The target is a small, acid-soluble spore protein of the H family from Paenibacillus, possibly a single domain of it: MDVNRAQEIVDSPKEFVVQLNNKEVWIDSVDSTTKTATVHERSGDYQASKTVRVDQLKELGEADNRM

The starting binder is an antibody Fv: VH: EVKLQESGPSLVKPSQTLSLTCSVTGDSFPYDHWSWIRQFPGNRLEYMGFVNDEGNPHYNPSLKSRISITRDTSKNQYYLDLNSVTTEDTAVYYCANGRLRYWGQGTTVTVSS VL: DIELTQSPATLSVTPGNSVSISCRASQSLQNPHGITVLFWYQQKSHESPRLLIKYASQLQSGIPSRFSGSGSGTDFTLSINSVETEDLAVYFCQQAINKSQTFGGGTKLEIK

The two are predicted to dock like this:
Amino acid sequence: MDVNRAQEIVDSPKEFVVQLNNKEVWIDSVDSTTKTATVHERSGDYQASKTVRVDQLKELGEADNRM
Amino acid sequence: EVKLQESGPSLVKPSQTLSLTCSVTGDSFPYDHWSWIRQFPGNRLEYMGFVNDEGNPHYNPSLKSRISITRDTSKNQYYLDLNSVTTEDTAVYYCANGRLRYWGQGTTVTVSS
Amino acid sequence: DIELTQSPATLSVTPGNSVSISCRASQSLQNPHGITVLFWYQQKSHESPRLLIKYASQLQSGIPSRFSGSGSGTDFTLSINSVETEDLAVYFCQQAINKSQTFGGGTKLEIK
């Protein structure tokens, strides 16, 4: 995804399904200067939090609160 | 927007079980962790534990023998049970998501005979 | 458990002046990927805590830019530039580097 979309997701009151290398992650923050994001895996704690390039992230859609 | 609301009794007698419900509306949380935090008189915050997206809990070691955190995904509800309460368990109880971005408004529980 | 020590316990400030609040951890809050897992919260009277700062220095969406965070390792600072009357609150640091998360004891900011 591009940096502007990643920032929109972080700022949104809605949750979105995002993948890094086919694993679902939470985007915790975006650095638009370096075009990076801090993410952590949905199933892990913050021990696995890491910074990746935003262009490595793929949006799959809006999270559904009823699934 | 995600909204969390705690509910349950405001007064519990010593030695009883404190049971609280967190109701979540407005967004999808099937994949998040769900946390309980309490705040004692004097502002001190204590992280009590969480339940993950598979229903597996992790508890603060100081509470491990007395605490149970569970969920009902069909109702978007998360539960706290704290057994054998004493007056030292008097606090404001909050539910929150695993990222602690969304908090309920808290419910005051007084433990008194 | 990782102890978080906040100082001062209480701070009084005139609106328009700047303040700093300290949080010190008993051990490093840096994870294996170099990420500092330290958060700051604001709690106004009769309200739940509100997330201000993520990962020591990253401003949460919707938080005024007069708030900032800095520090690494074990020593962290929340700064408020040009304090406003609405900033009257208790401020908490919190670590989540492991599942046994802990909070600092809080710093009460009073407005003169």
């Amino acid at each position: 995804m591009d940096v502007n979309r990643a920032q929109e997701i972080v700022d949104s009151p809605k949750e979105f399904v995002v993948q890094l290398n086919n694993k679902e992650v939470w985007i915790d923050s975006v650095d638009s200067t370096t075009k990076t994001a801090t993410v952590h895996e949905r199933s892990g704690d913050y021990q696995a939090s890491k910074t990746v390039r935003v262009d490595q992230l793929k949006e799959l859609g809006e999270a559904d609160n009823r699934m | 927007e995600v909204k969390l609301q705690e509910s349950g009794p405001s007064l519990v007698k010593p030695s009883q079980t404190l049971s609280l419900t967190c109701s979540v509306t407005g967004d999808s949380f099937p994949y998040d962790h769900w946390s309980w935090i309490r705040q004692f008189p004097g502002n001190r915050l204590e992280y009590m534990g969480f339940v993950n997206d598979e229903g597996n809990p992790h508890y603060n070691p100081s509470l491990k023998s007395r605490i149970s955190i569970t969920r009902d995904t069909s109702k978007n509800q998360y539960y706290l049970d704290l057994n054998s309460v004493t007056t030292e368990d008097t606090a404001v109880y909050y539910c929150a998501n695993g990222r602690l971005r969304y908090w309920g408004q808290g419910t005051t529980v007084t433990v008194s005979s | 458990d990782i102890e978080l020590t906040q100082s001062p316990a209480t701070l009084s400030v005139t609106p328009g002046n700047s303040v700093s609040i300290s949080c010190r951890a008993s051990q490093s809050l840096q994870n294996p990927h170099g990420i500092t897992v330290l958060f700051w919260y604001q709690q106004k009277s009769h309200e739940s805590p509100r997330l201000l700062i993520k990962y020591a220095s990253q401003l949460q969406s919707g938080i005024p830019s007069r708030f900032s965070g800095s520090g690494s390792g074990t020593d962290f600072t929340l700064s408020i530039n040009s304090v406003e009357t609405e900033d009257l609150a208790v401020y908490f640091c919190q670590q989540a580097i492991n599942k046994s998360q802990t909070f600092g004891g809080g710093t009460k900011l009073e407005i003169k």

The site centers on target strands bearing Trp26, Asp28 and His40, and on the loop from Arg42 to Ser49. The heavy chain meets Glu15, Trp26 and Arg42, while the light chain surrounds Tyr46 and reaches Asp11, Asp28 and Lys50. Numbering is sequential along each chain, with no antibody scheme applied. All structures and outcomes here come from prediction, and nothing has been measured. Each variant is compared with the parent, the best design up to that point.

The first variant takes heavy-chain Tyr31 to Lys, heavy-chain Asp53 to Asn and light-chain Ile35 to Tyr. It is a much poorer predicted binder, with no reliable pose. In the parent, Tyr31 lies against target Arg42, Asp53 forms a salt bridge with it, and Ile35 rests on target Ser49 and Lys50. Removing an acid and adding a base beside an arginine is plausibly costly, though the edits cannot be separated.

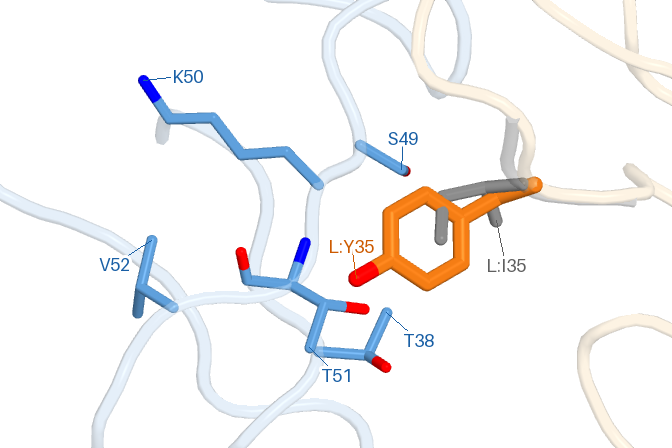
Light-chain Ile35 to Tyr, overlaid on the parent's pose, with the old side chain gray, the new one orange and target residues including Ser49 and Lys50 blue. Dashes in these pictures mark polar contacts in a single prediction; only those that persist from model to model count as bonds in the text.

Heavy-chain Asp53 to Glu is predicted to boost binding. Both acids form the salt bridge to target Arg42, so the contacts do not explain the gain, although the longer side chain may reach more comfortably. This variant becomes the parent.

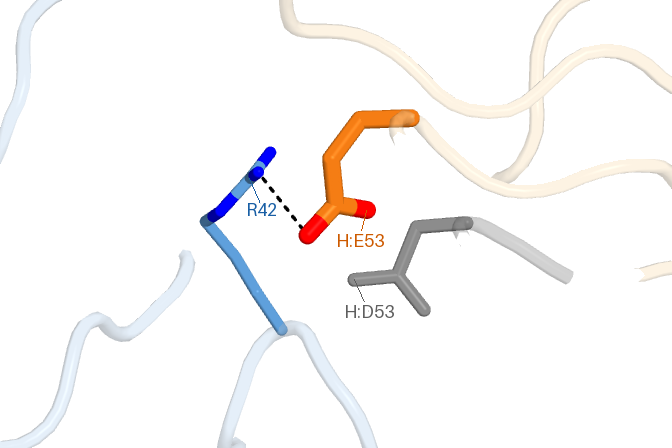
Heavy-chain Asp53 to Glu, with target Arg42.

With heavy-chain Pro30 to Ile, predicted binding is about the same. Proline has no consistent partner, while isoleucine touches Met67, the target's last residue. A contact with a potentially mobile chain end may be worth little. The parent stays.

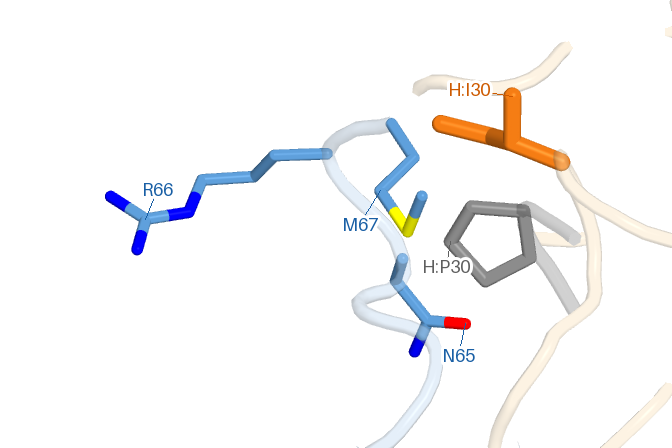
Heavy-chain Pro30 to Ile, with target Asn65, Arg66 and Met67.

Heavy-chain Pro30 to Ser, light-chain Ser61 to Thr and light-chain Asn98 to Thr together give a better predicted binder. Ser30 grazes target Arg66, Thr61 keeps the hydrogen bond to target Asp11, and Thr98 gives up a faint contact with target Gln47. These small differences do not show which edit matters. All three pass into the new parent.

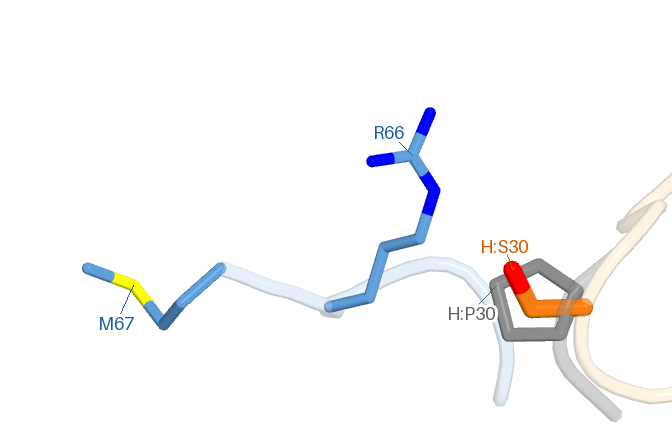
Heavy-chain Pro30 to Ser, with target Arg66 and Met67.

Heavy-chain Ser28 to Thr with heavy-chain Tyr31 to Met is predicted to diminish binding sharply. Position 28 touches target Glu15 either way. In the current parent, Tyr31 nestles among target Glu15, Val17, Trp26, Arg42 and Ala63, and hydrogen-bonds to Glu24 and Arg42. Methionine keeps only the packing against Glu15, Trp26 and Arg42. Losing the ring and hydroxyl is the likelier cause, despite new contacts from heavy-chain His33 to target Ser43 and Gly44. Neither edit is kept.

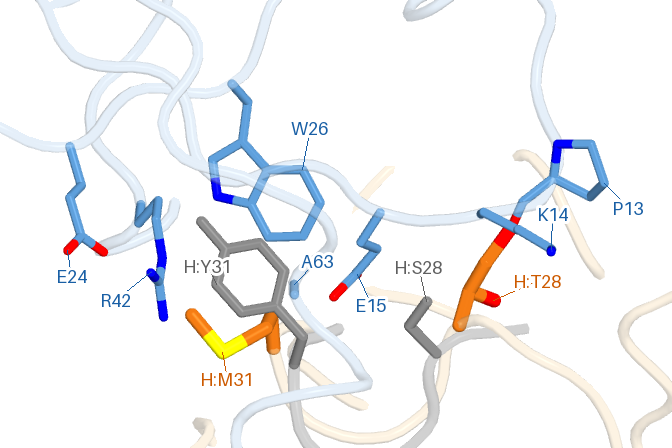
Heavy-chain Tyr31 to Met and Ser28 to Thr, with target Glu15, Glu24, Trp26 and Arg42.

A variant with heavy-chain Glu53 to Asp, heavy-chain Arg99 to Ile and light-chain Thr61 to Pro is a far poorer predicted binder, and its placement is uncertain. The parent's Arg99 pairs with target Glu15 and lies against Trp26 and His40. Isoleucine cannot form that salt bridge, nor can proline replace the hydroxyl that Thr61 offers target Asp11. Either loss could outweigh the return to Asp53, which already paired with target Arg42 at the start.

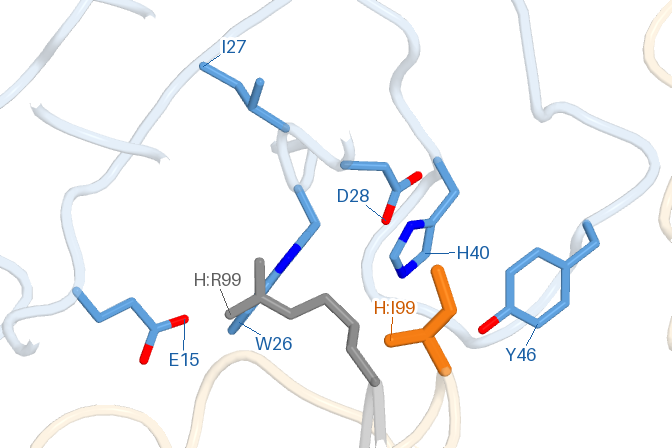
Heavy-chain Arg99 to Ile, with target Glu15, Trp26 and His40.

Predicted binding also diminishes greatly with heavy-chain Tyr31 to Val and light-chain Phe39 to Leu. No dependable pose emerges. The edits remove one aromatic ring from beside target Trp26 and Arg42 and another from against target Tyr46. Smaller aliphatic side chains probably cover these surfaces less well, but the share of each edit is unknown.

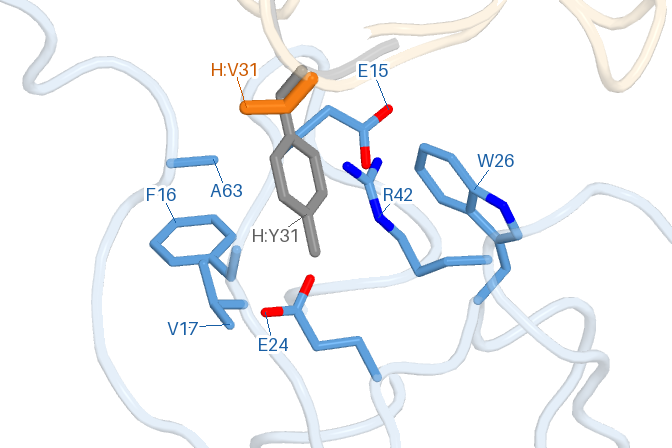
Heavy-chain Tyr31 to Val, overlaid on the parent's pose, with target Val17, Glu24, Trp26 and Arg42.

Heavy-chain Phe50 to Leu plus light-chain Ala96 to Ile makes a poorer predicted binder. Leu50 loses a glancing contact with target Ser43, while Ile96 touches target Tyr46 as alanine does. Elsewhere, light-chain Pro32 leaves target Gln47, and heavy-chain Arg101 gains a hydrogen bond to the target's Ser12 backbone. Extra bulk beside Tyr46 may nudge its loop, though the edit at 50 could also be responsible. The parent is retained.

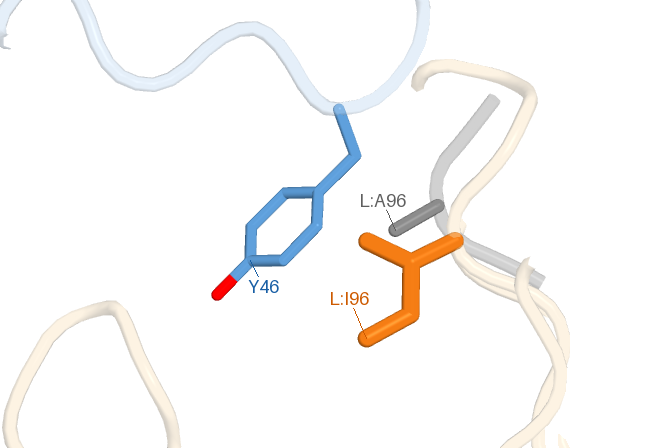
Light-chain Ala96 to Ile, with target Tyr46.

Combining heavy-chain Ser30 to Asp, heavy-chain Asp32 to Glu and light-chain Thr61 to Pro is predicted to diminish binding substantially. Asp30 touches target Asn65, where serine only brushed Arg66. Asp32 sits near the like charge of target Glu15, whereas Glu32 leans on Trp26. Pro61 still touches target Asp11 but loses the hydrogen bond. That loss, or the added negative charge near an acidic surface, may account for the result.

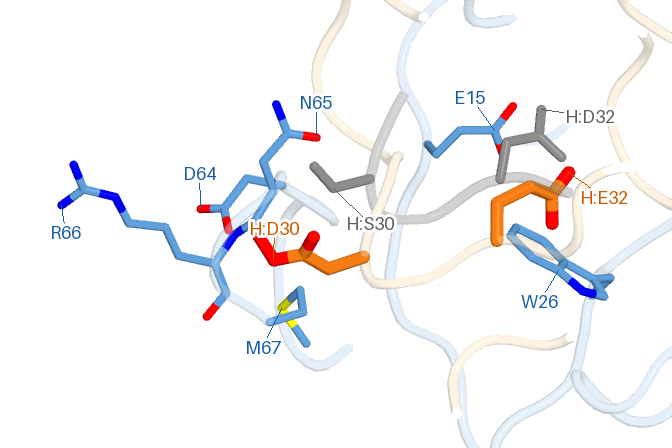
Heavy-chain Ser30 to Asp and Asp32 to Glu, with target Glu15, Trp26 and Asn65.

Heavy-chain Arg99 to His, on its own, yields a much poorer predicted binder. Histidine stays against target Trp26 and finds a hydrogen bond to Asp28, but loses the Glu15 salt bridge and the His40 contact. Shorter and mostly neutral, it apparently cannot substitute for arginine's reach and charge.

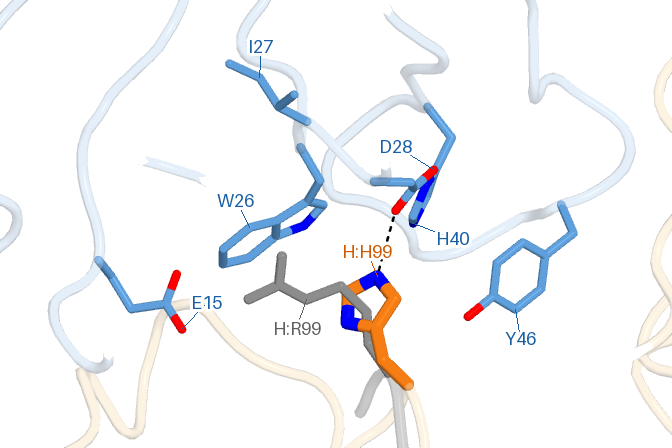
Heavy-chain Arg99 to His, with target Glu15, Trp26, Asp28 and His40.

Heavy-chain Asp32 to Asn, heavy-chain Arg101 to Lys and light-chain Ile35 to Val are jointly predicted to diminish binding. Asn32 removes the like-charge pairing with target Glu15 and contacts both it and Trp26. Lys101 keeps the hydrogen bond to the target's Val10 backbone, and Val35 still meets target Ser49 and Lys50. Farther off, light-chain Lys99 gains target Asp45, but light-chain Tyr55 loses Ser49 and light-chain Pro32 loses Gln47. A looser hold on this target loop may be the cost, so the conservative edits are dropped.

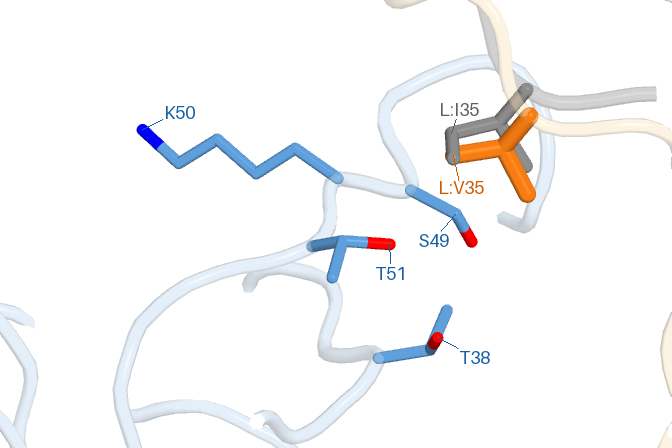
Light-chain Ile35 to Val, with target Thr38, Ser49 and Lys50.

Light-chain Val37 to Asn is a far poorer predicted binder and has no trustworthy pose. The parent's valine presses against target Tyr46. A polar amide probably suits that ring poorly and may be left without hydrogen-bond partners.

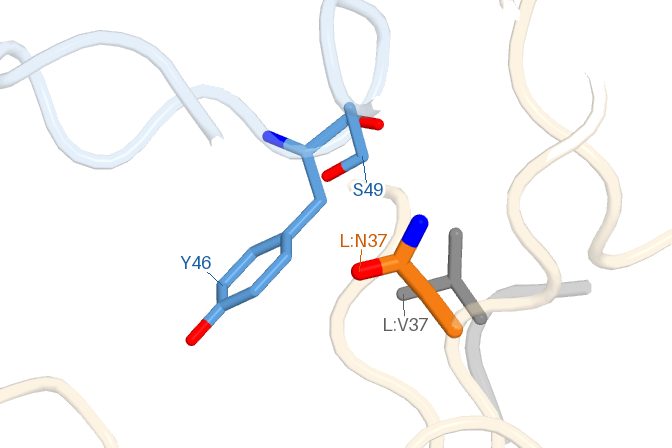
Light-chain Val37 to Asn, overlaid on the parent's pose, with target Tyr46 and Ser49.

Heavy-chain Arg99 to Tyr is predicted to diminish binding severely, leaving the pose unresolved. Tyrosine might in principle pack against target Trp26 and His40, but it has no positive charge for Glu15. Isoleucine and histidine share that shortcoming, which suggests that the salt bridge matters.

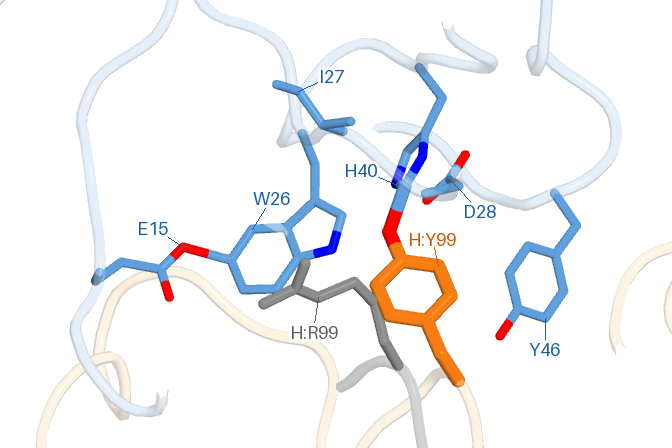
Heavy-chain Arg99 to Tyr, with target Glu15, Trp26 and His40.

The pairing of heavy-chain Ser30 to Gln and light-chain Tyr55 to Lys produces a much poorer predicted binder, without a settled pose. Ser30 only skims target Arg66. Tyr55, by contrast, hydrogen-bonds to target Asp28 and Ser49 and also packs against Thr38 and Tyr46. Lysine could complement Asp28 but lacks the ring's broad face, making this edit the likelier cause.

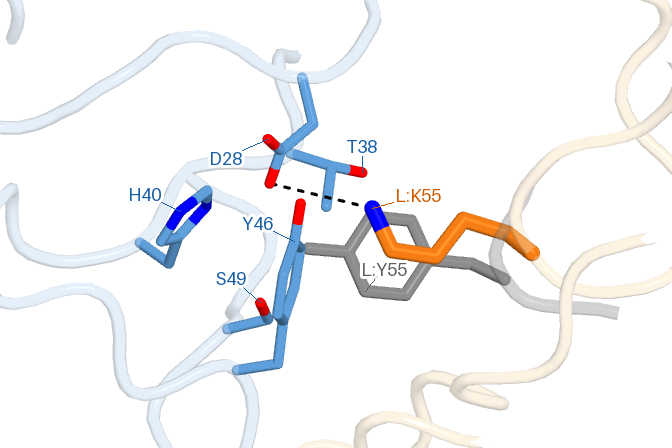
Light-chain Tyr55 to Lys, with target Asp28, Thr38, Tyr46 and Ser49.

With heavy-chain Tyr102 to Ser, light-chain Asn31 to Asp and light-chain Tyr55 to Thr, predicted binding diminishes steeply. The pose is again uncertain. Tyr102 has only light contact with target Ser12 and Pro13, while Asn31 hydrogen-bonds to the target backbone at Tyr46, Gln47 and Ser49. Aspartate lacks the amide's donor group, and threonine is too short to span Tyr55's partners. Both light-chain edits could contribute.

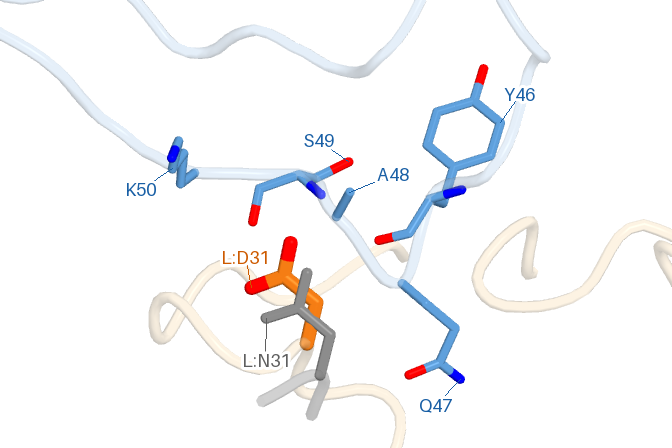
Light-chain Asn31 to Asp, overlaid on the parent's pose, with target Tyr46, Gln47 and Ser49.

Light-chain Lys54 to Tyr, a framework edit, makes a far poorer predicted binder. Lysine donates a hydrogen bond to the backbone of target Asp28, whereas tyrosine merely rests against that residue. Losing the bond, along with a positive charge near an acid, seems to outweigh a new contact between heavy-chain Tyr31 and target Met67.

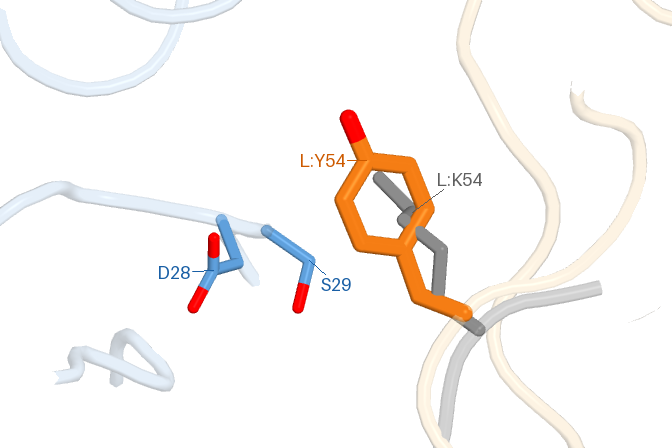
Light-chain Lys54 to Tyr, with target Asp28 and Ser29.

Heavy-chain His33 to Tyr with heavy-chain Glu53 to Asp is predicted to boost binding. His33 bonds to the target's Arg42 backbone and touches Ser43. Tyr33 instead lies against target Trp26 and Gly44 and hydrogen-bonds to His40 and Tyr46, linking the strands to the loop. Asp53 preserves the salt bridge and packing with Arg42. Heavy-chain Ser30 and Arg101 also gain hydrogen bonds to the target backbone, at Asn65 and Ser12 respectively. Since Glu53 earlier outperformed Asp, Tyr33 is the probable source of the gain, though it is never tested alone. Both edits are kept.

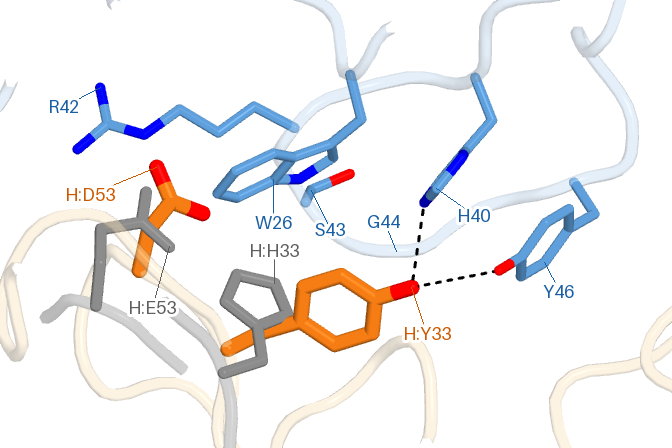
Heavy-chain His33 to Tyr and Glu53 to Asp, with target Trp26, His40, Arg42, Gly44 and Tyr46.

This last variant is the best overall, a far better predicted binder than the start, with a confidently modelled interface. It differs from the start by heavy-chain Ser30 and Tyr33 and light-chain Thr61 and Thr98: VH: EVKLQESGPSLVKPSQTLSLTCSVTGDSFSYDYWSWIRQFPGNRLEYMGFVNDEGNPHYNPSLKSRISITRDTSKNQYYLDLNSVTTEDTAVYYCANGRLRYWGQGTTVTVSS VL: DIELTQSPATLSVTPGNSVSISCRASQSLQNPHGITVLFWYQQKSHESPRLLIKYASQLQTGIPSRFSGSGSGTDFTLSINSVETEDLAVYFCQQAITKSQTFGGGTKLEIK

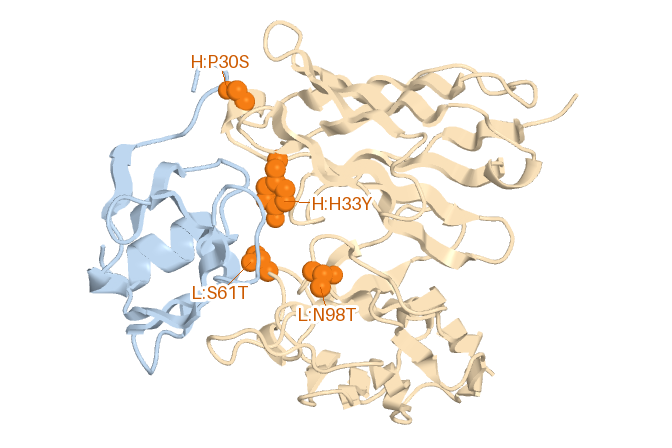
The final complex, with the target pale blue, the binder pale orange and side chains that differ from the start as orange spheres.

For this target, the predictions favor aromatic packing flanked by matched charges. On the heavy chain, they favor tyrosines at 31 and 33 around target Trp26, arginine at 99 for Glu15, and either acid at 53 for Arg42. On the light chain, they favor nonpolar Val37, Phe39 and a small Ala96 around target Tyr46, with Tyr55 and Lys54 at Asp28. An amide at light-chain 31 suits the target loop's backbone, and a hydroxyl at 61 suits target Asp11.

Single edits give the clearest predicted warnings: avoid losing the positive charge at heavy-chain 99 or light-chain 54, or making light-chain 37 polar. Combined edits suggest, less firmly, keeping the rings at heavy-chain 31 and light-chain 55 and avoiding proline at light-chain 61. Added hydrophobic contact with the target's tail shows no predicted benefit.